# Reshaping a minibinder along the edge of acylphosphatase

The surface this minibinder covers is a patch of β-strands and neighbouring loops on an acylphosphatase from Pezizomycotina fungi. The binder has 71 residues and lays two helices across the patch. Every structure and binding effect described here is inferred by computation, and none has been measured.

Target sequence: MSNLKRIAFTVHGTVQGVGFRAFVQRKASHYGITGYVKNTSDGKVAGEAQGDPDSLKKLTADLNSGPRSAHVVKVETKELQPKEGERSFEA

Starting binder: SEEDDAGLDPEDRRYKEELAQRMVRDMKEKYRQYQEQGGSEALMRRFDRELDEYIARARREFREYRRRRHQ

In silico complex, binder last:
């Protein structure tokens, strides 16, 4: 029985150049979440995260907080189909 | 990125933080207002554009502040 859920996320605010990707990778790895995070050309932080629903709730709360120097205005999420065989969270 | 904190003295950092806190306060209030108006896709696209514009203005304001201060 598979309990994996996958989401796409986009973080809006002053969120680039503040260690956000390293922050997300650290939290995701701690929770056992796989996926990736990147800076977008329009100044946002975006990615995909896959794991159990409770872990994804924790990660989403962390996205709303951000690292110390970030100023998050909103986080958008969208549910996706889970992927098989993904083993890491890449930044 | 020119927005990297590595080269900022304490006064520059404080000013940048004040600008960012004002932006967050103003834009979170506007987000709440758009959600109260129904939060349609059109309203959310408008919100996203306004947020991007606010951030761009704040960055320009910070660069001008630094230029004048370090003249």
């Amino acid at each position: 029985m598979s309990n994996l859920k996958r989401i796409a996320f986009t973080v809006h605010g002053t969120v680039q150049g503040v260690g956000f990707r390293a922050f997300v990778q650290r939290k995701a790895s701690h929770y056992g979440i796989t996926g990736y995070v990147k800076n977008t050309s329009d100044g946002k932080v975006a990615g995909e995260a896959q794991g159990d629903p409770d872990s994804l709730k924790k990660l989403t709360a962390d996205l709303n907080s951000g690292p110390r120097s970030a100023h998050v205005v909103k986080v958008e999420t969208k549910e996706l189909q889970p992927k098989e065989g993904e083993r890491s969270f890449e930044a | 990125s020119e927005e990297d904190d590595a080269g900022l003295d304490p006064e520059d950092r404080r000013y940048k933080e004040e600008l960012a806190q004002r932006m967050v306060r103003d834009m979170k209030e506007k987000y709440r207002q758009y959600q109260e108006q129904g939060g349609s896709e059109a309203l959310m696209r408008r919100f996203d554009r306004e947020l991007d514009e606010y951030i761009a203005r704040a960055r320009r304001e910070f660069r001008e502040y630094r230029r004048r201060r370090h003249q």

Each mutant is compared with the parent sequence, meaning the best design so far. All replacements are in the binder, and residues belong to the binder unless marked as the target's.

## p.Ser1Asp and p.Val24Thr

Q: Ser1, in the N-terminal loop, has no lasting target contact, while Val24 in helix 1 rests on target His71. Are these replacements predicted to be favourable or unfavourable for binding?

A: Favourable. Asp1 meets target Gly19 and Arg21, forming a salt bridge and a backbone hydrogen bond with the arginine. Glu3 settles against target Val18, while Thr24 only grazes the target. The charge pair may anchor the loop, though neither replacement is tested alone. Both enter the parent sequence.

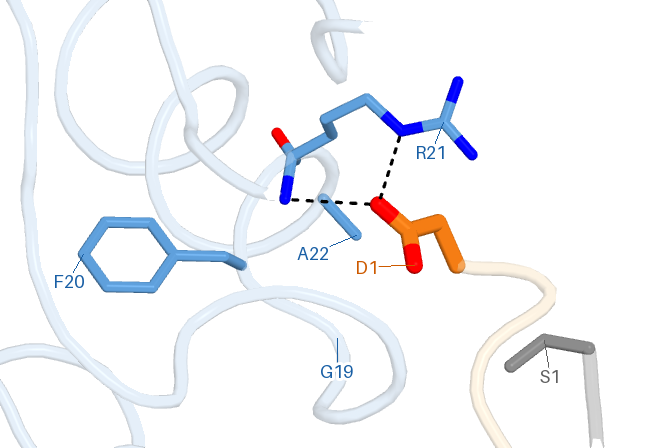
Position 1 (p.Ser1Asp) beside target Gly19 to Ala22, with the old side chain gray, the new one orange and the target blue. Throughout, dashed lines are the polar contacts of just the one model drawn; the discussion ignores those that don't recur across predictions.

## p.Asp4Tyr and p.Lys28Tyr

Q: Asp4 in the loop brushes target Gly17, and Lys28 in helix 1 leans on target Val73. Would you expect a stronger or weaker binder?

A: Much weaker, by prediction, so the parent sequence stays. No reliable complex emerges. A rigid ring may fit poorly where lysine's flexible chain lay, but either tyrosine could be responsible.

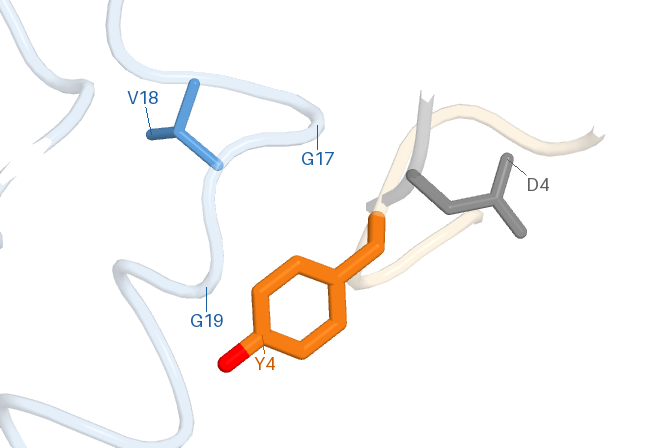
p.Asp4Tyr near target Gly17, Val18 and Gly19.

## p.Glu2Ser and p.Asp48Phe

Q: Glu2 has no stable partner. Asp48 in helix 2 forms a salt bridge with target Lys74 but sits near like-charged target Glu76. These replacements would impair recognition: true?

A: Not true; predicted recognition stays about steady. Ser2 skims the target, Phe48 lies against target His12, Lys74 and Glu76, and Tyr31 hydrogen-bonds to that lysine. Phe47, however, loses its contacts. Gains and losses plausibly cancel, and neither replacement is kept.

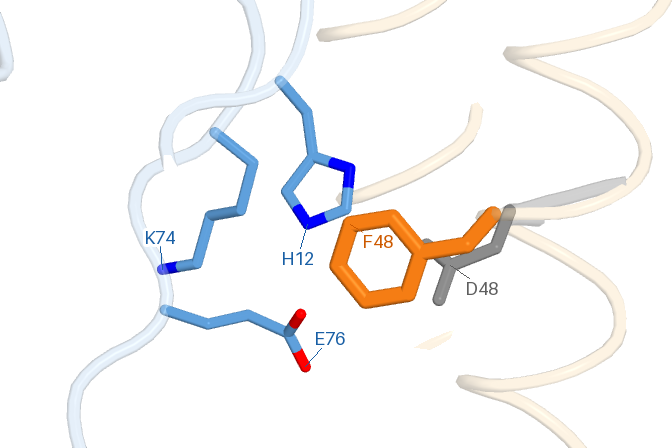
p.Asp48Phe with target His12, Lys74 and Glu76.

## p.Glu2Ala, p.Glu3Asp, p.Phe47Leu and p.Leu51Phe

Q: Glu2 is free and Glu3 touches target Val18. In helix 2, Phe47 covers target Val73 and Lys74, and Leu51 covers target His12 and Val73. Is this set favourable or unfavourable?

A: Strongly unfavourable in the prediction, with no dependable binding arrangement. Shrinking one hydrophobic residue while enlarging its neighbour may spoil the fit around target Val73. All four are dropped.

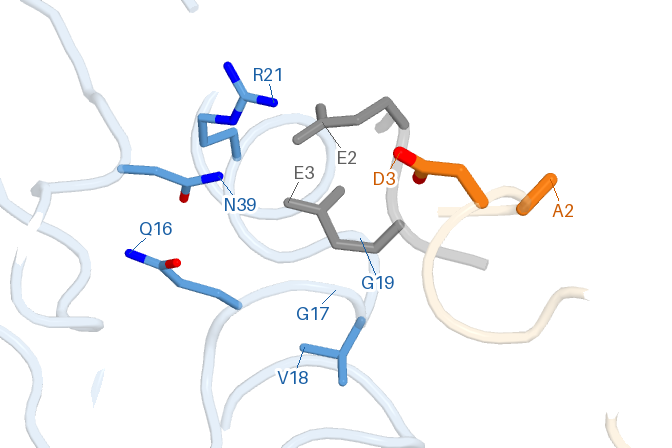
p.Glu3Asp and p.Glu2Ala near target Gln16 to Gly19, Arg21 and Asn39.

## p.Gln21Met and p.Tyr31Glu

Q: In helix 1, Gln21 grazes target His71 and Tyr31 lies against target Lys74. Would this mutant bind more strongly or more weakly?

A: Far more weakly, the model suggests, and it is discarded. The binder cannot be placed with confidence. Glutamate could in principle pair with lysine, but it lacks the flat ring that may cradle the lysine's carbon chain.

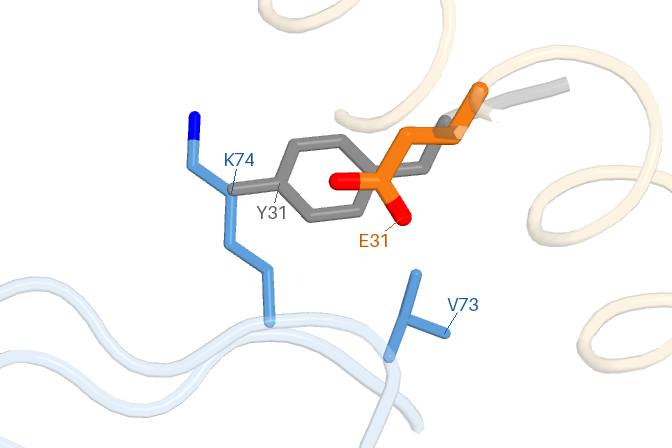
p.Tyr31Glu beside target Val73 and Lys74.

## p.Met27Trp and p.Tyr31Trp

Q: Met27 in helix 1 contacts target Val73, and Tyr31 contacts target Lys74. Two tryptophans here would impair recognition: true?

A: True; predicted recognition is impaired, and the parent sequence stands. Both rings keep the old partners, but Asp1 and Glu3 lose contacts and Asp52 approaches like-charged target Asp42. The extra bulk may nudge the whole binder.

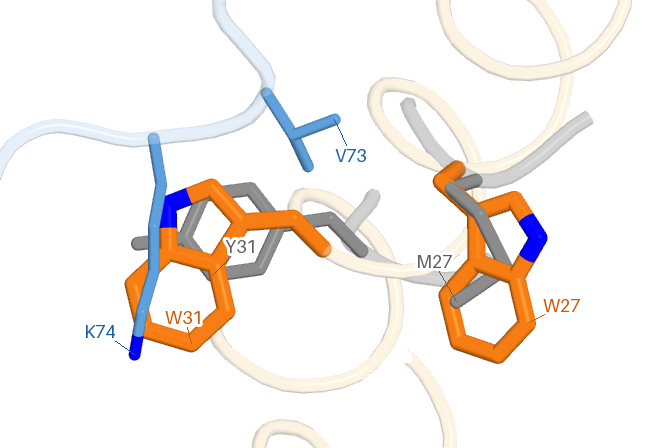
p.Tyr31Trp and p.Met27Trp with target Val73 and Lys74.

## p.Asp1Asn, p.Glu3Gln, p.Asp4Glu and p.Glu17Gln

Q: Asp1 holds target Gly19 and Arg21, Glu3 touches target Val18, and Asp4 brushes target Gly17. Glu17 in helix 1 hydrogen-bonds to target His71. Do these replacements favour binding?

A: No, they are predicted to be very unfavourable and are left behind. All three loop positions let go, and Gln17 loses the hydrogen bond. The shapes change little, so removing three negative charges is a likely cause.

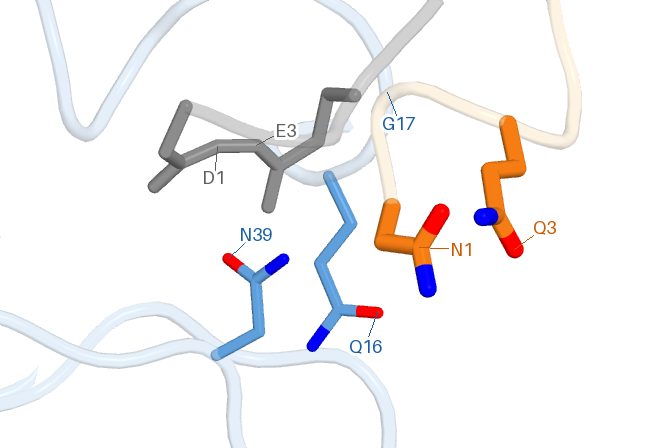
p.Asp1Asn and p.Glu3Gln near target Gln16, Gly17 and Asn39.

## p.Glu17Met and p.Lys28Tyr

Q: Glu17 hydrogen-bonds to target His71, and Lys28 rests on target Val73. Is the result a stronger or weaker binder?

A: A much weaker one is predicted, with no trustworthy complex, and it is rejected. Methionine is a poor hydrogen-bond partner, but Tyr28 also appeared in an earlier losing mutant, so the cause is ambiguous.

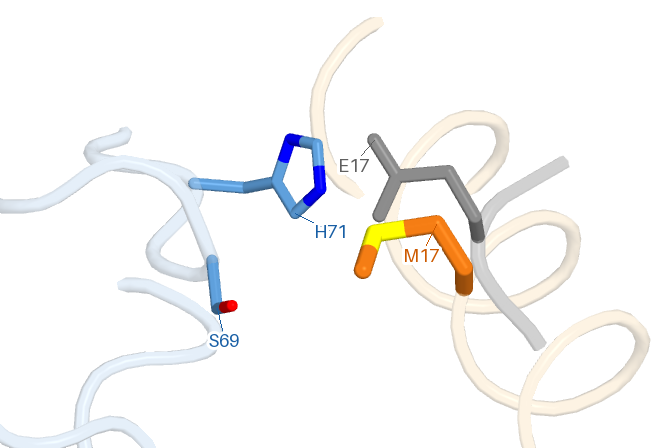
p.Glu17Met beside target Ser69 and His71.

## p.Ala20Glu and p.Met44Gln

Q: Ala20 in helix 1 touches target His71, while Met44 in helix 2 has no regular partner. These replacements would harm recognition: true?

A: Not true; predicted recognition improves. Glu20 spans target Thr14 and His71, and Gln44 lightly meets target Lys74 and Glu76, although Met23 leaves target Val73. Glutamate's longer, polar reach may suit this polar rim. Both replacements join the parent sequence.

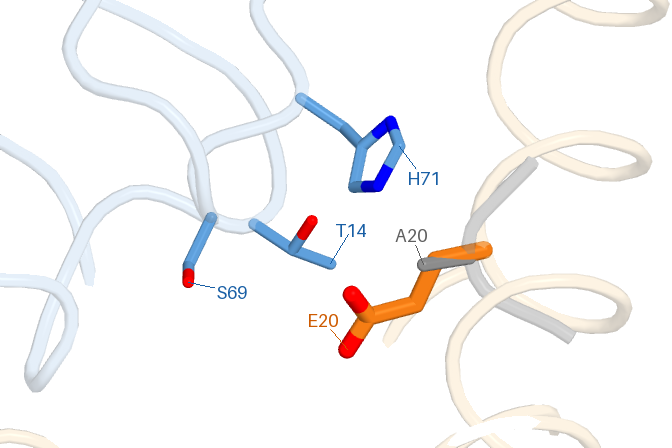
p.Ala20Glu with target Thr14, Ser69 and His71.

## p.Glu2His, p.Asp4Thr, p.Glu17His and p.Leu51Phe

Q: Glu2 now skims target Gly17 and Val18, and Asp4 makes a backbone hydrogen bond with that glycine. Glu17 bonds to target His71, and Leu51 covers target His12 and Val73. Favourable or unfavourable?

A: Heavily unfavourable, as computed, and none is retained. The binder finds no convincing position. Lost acidic groups or crowding by Phe51 could each explain it.

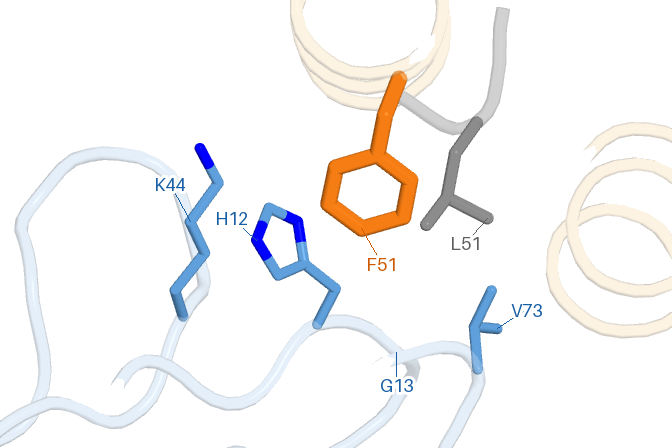
p.Leu51Phe among target His12, Gly13, Lys44 and Val73.

## p.Gln21Glu, p.Asp26Val, p.Glu29Arg and p.Ala58Met

Q: Gln21 grazes target His71. Asp26 and Glu29 in helix 1 and Ala58 in helix 2 make no lasting contact. Would you call this mutant stronger or weaker?

A: Stronger, by prediction, and all four enter the parent sequence. Glu21 still grazes target His71, Val26 and Arg29 stay clear, and Met58 just reaches target Thr14. Met23 regains contact with target Thr14 and Val73. The replacements' own contacts explain little, so the benefit may be indirect.

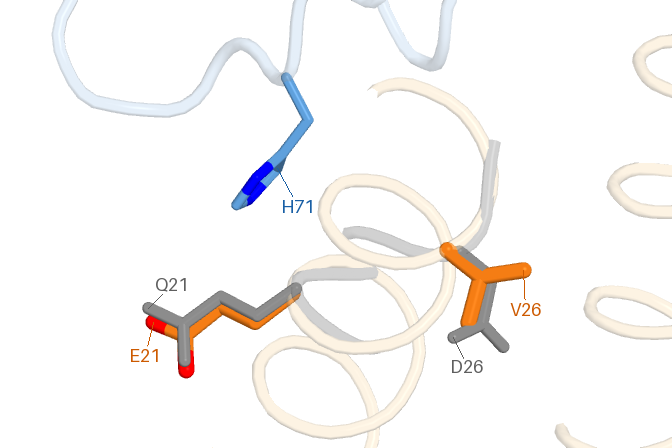
p.Gln21Glu and p.Asp26Val, shown with target His71.

## p.Glu20Ser and p.Met58Gln

Q: Glu20 spans target Thr14 and His71, and Met58 brushes the same threonine. This pair would impair recognition: true?

A: True, and severely so in the model, which gives no reliable complex. Serine probably cannot span both target residues, though Gln58 may also contribute. The parent sequence stays.

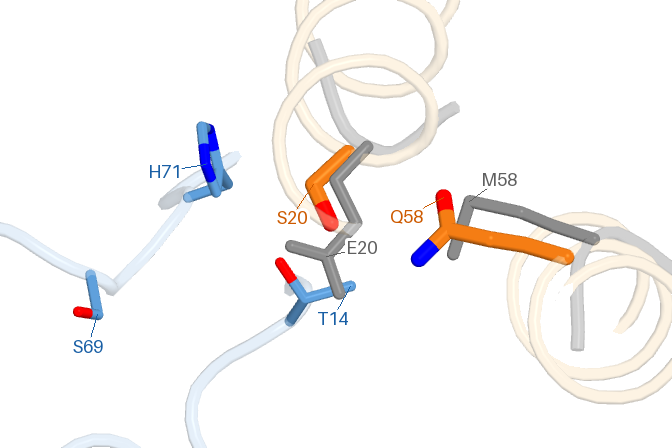
p.Glu20Ser and p.Met58Gln with target Thr14, Ser69 and His71.

## p.Glu21Gln and p.Gln44Asn

Q: Glu21 lightly touches target His71, as Gln44 does target Lys74 and Glu76. Are the replacements favourable or unfavourable?

A: Neither; the prediction looks neutral, and they are not adopted. Gln21 keeps its glancing contact, and Asn44 reaches only target Lys74. This suggests that the charge at position 21 contributed little to the earlier gain.

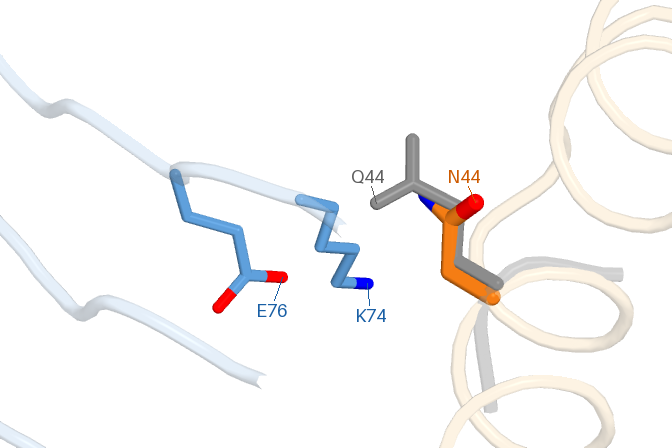
p.Gln44Asn beside target Lys74 and Glu76.

## p.Tyr31Leu and p.Ile55Ser

Q: Tyr31 lies along target Lys74, and Ile55 in helix 2 covers target Gly13 and Thr14. Does this make a stronger or weaker binder?

A: Far weaker is the prediction, with no credible docking, so both are discarded. Glycine leaves the target backbone exposed for a bulky neighbour, and serine may leave a gap there. Losing the ring at position 31 could matter too.

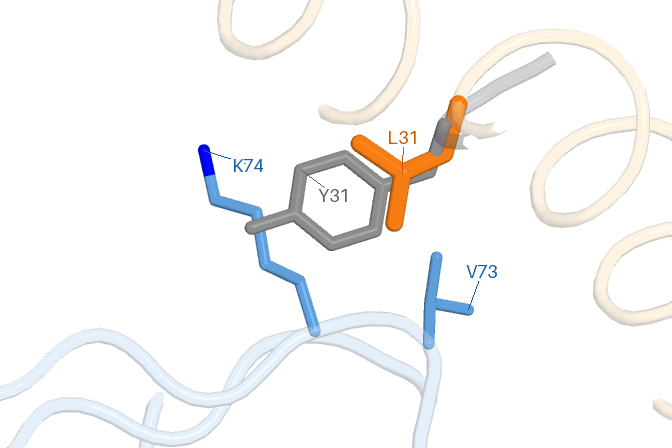
p.Tyr31Leu beside target Val73 and Lys74.

## p.Asp48Trp and p.Met58Tyr

Q: Asp48 pairs with target Lys74 near target Glu76, and Met58 brushes target Thr14. Recognition would suffer: true?

A: True; predicted recognition falls sharply, and the parent sequence is unchanged. The complex becomes uncertain. An earlier mutant tolerated Phe48, so the larger tryptophan or Tyr58 is a likelier cause than the lost salt bridge alone.

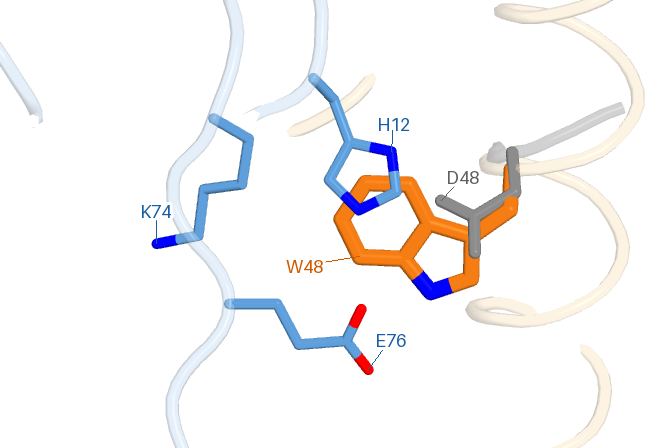
p.Asp48Trp with target His12, Lys74 and Glu76.

## p.Glu17Lys and p.Arg59Tyr

Q: Glu17 hydrogen-bonds to target His71, while Arg59 in helix 2 skims target Thr14. Is this pair favourable or unfavourable?

A: Very unfavourable, as modelled, and it is dropped. The binder shifts: Lys17 has no lasting partner, Tyr59 meets target Gly19, and Met23 leaves target Thr14. Lysine cannot accept a hydrogen bond as glutamate can, which may release this anchor.

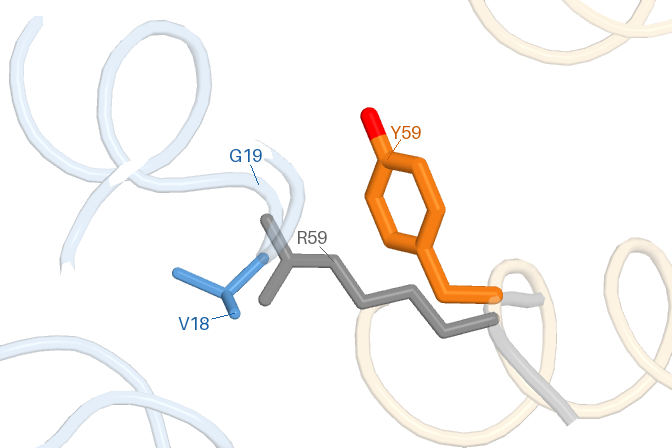
p.Arg59Tyr near target Val18 and Gly19.

## p.Glu20Ser and p.Met27Ile

Q: Glu20 contacts target Thr14 and His71, and Met27 contacts target Val73. Stronger or weaker?

A: Much weaker in the prediction, with no settled complex, so neither is kept. Ser20 again accompanies a large loss, although branched isoleucine may also fit less well than flexible methionine.

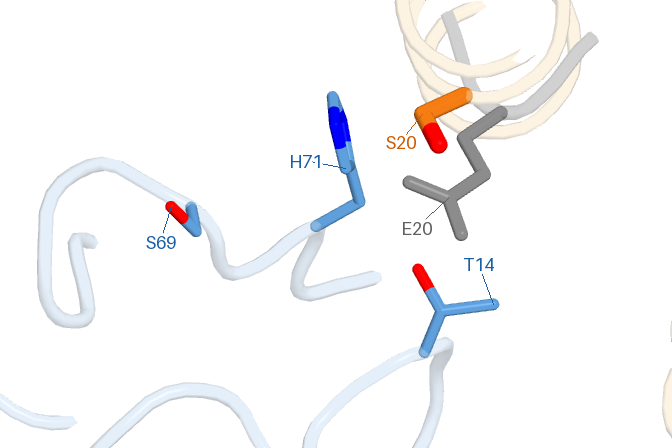
p.Glu20Ser with target Thr14, Ser69 and His71.

## p.Asp48Ser and p.Arg59Lys

Q: Asp48 forms a salt bridge with target Lys74, and Arg59 grazes target Thr14. These replacements would impair recognition: true?

A: True; predicted recognition declines, and the parent sequence remains. Ser48 hydrogen-bonds to target Lys74, Lys59 loses touch, and Asp1 gains contact with target Arg21. Serine offers neither aspartate's charge nor phenylalanine's broad surface, which may account for the loss.

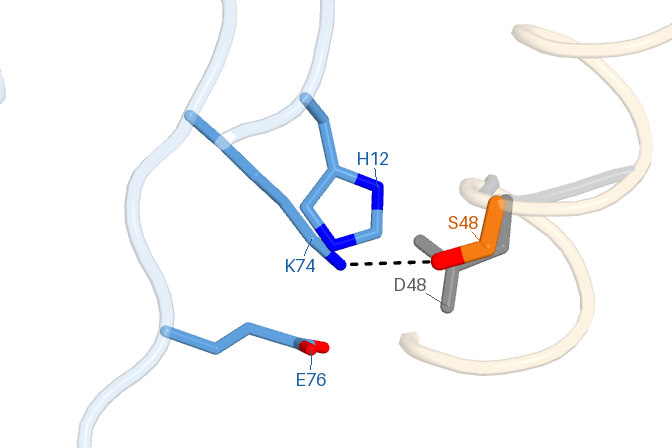
p.Asp48Ser with target His12, Lys74 and Glu76.

## p.Met23Leu, p.Lys28Arg, p.Phe47Trp and p.Arg59Asn

Q: Met23, Lys28 and Phe47 all touch target Val73. Met23 and Arg59 reach target Thr14, and Phe47 reaches target Lys74. Is this set favourable or unfavourable?

A: Strongly unfavourable by computation, and it is rejected. No binding arrangement is dependable. Reshaping three side chains around one valine may disrupt a close fit, however conservative each change looks.

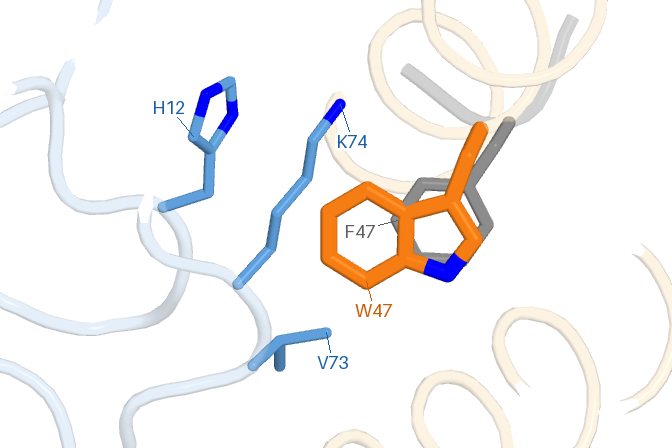
p.Phe47Trp with target His12, Val73 and Lys74.

## The best design

Final binder: DEEDDAGLDPEDRRYKEELEERMTRVMKRKYRQYQEQGGSEALQRRFDRELDEYIARMRREFREYRRRRHQ

This design carries p.Ser1Asp, p.Ala20Glu, p.Gln21Glu, p.Val24Thr, p.Asp26Val, p.Glu29Arg, p.Met44Gln and p.Ala58Met. It is predicted to bind far better than the starting binder, with a confidently modelled interface. Asp1 here hydrogen-bonds to target Asn39, so its earlier pairing with target Arg21 appears not to be fixed.

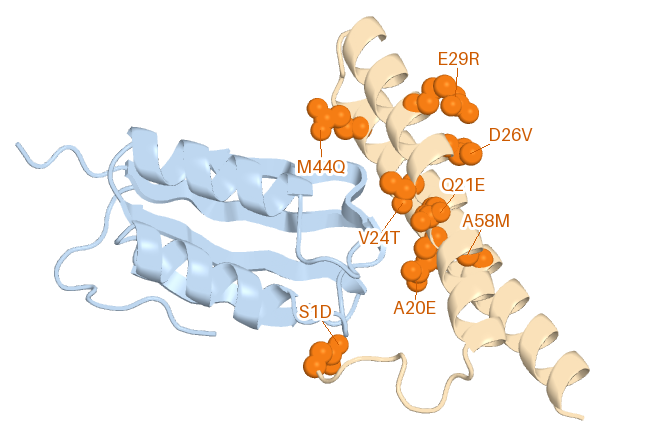
The final complex, with the target pale blue, the binder pale orange and side chains that differ from the start as orange spheres.

## What this target wants

The predictions favor a closely fitted, mostly hydrophobic collar around target Val73, made of Met23, Met27, Phe47, Leu51 and Lys28's carbon chain. Tyr31 lays a ring against target Lys74, and Ile55 covers target Gly13 and Thr14.

Around that centre, they favor acidic side chains. Glu17 hydrogen-bonds to target His71, Glu20 spans target Thr14 and His71, and Asp1 sits in an acidic N-terminal loop. Asp48 and Asp52 pair with target Lys74 and Lys44, respectively, although a mutant with Phe48 scores comparably. Positions 21 and 44 appear tolerant of similar polar residues.

The predictions argue against replacing Glu17, shortening Glu20 to serine, stripping charge from the loop, or reshaping the collar and Tyr31, especially with larger rings. Every mutant combines replacements, so these preferences are inferences from patterns, and real binding remains untested.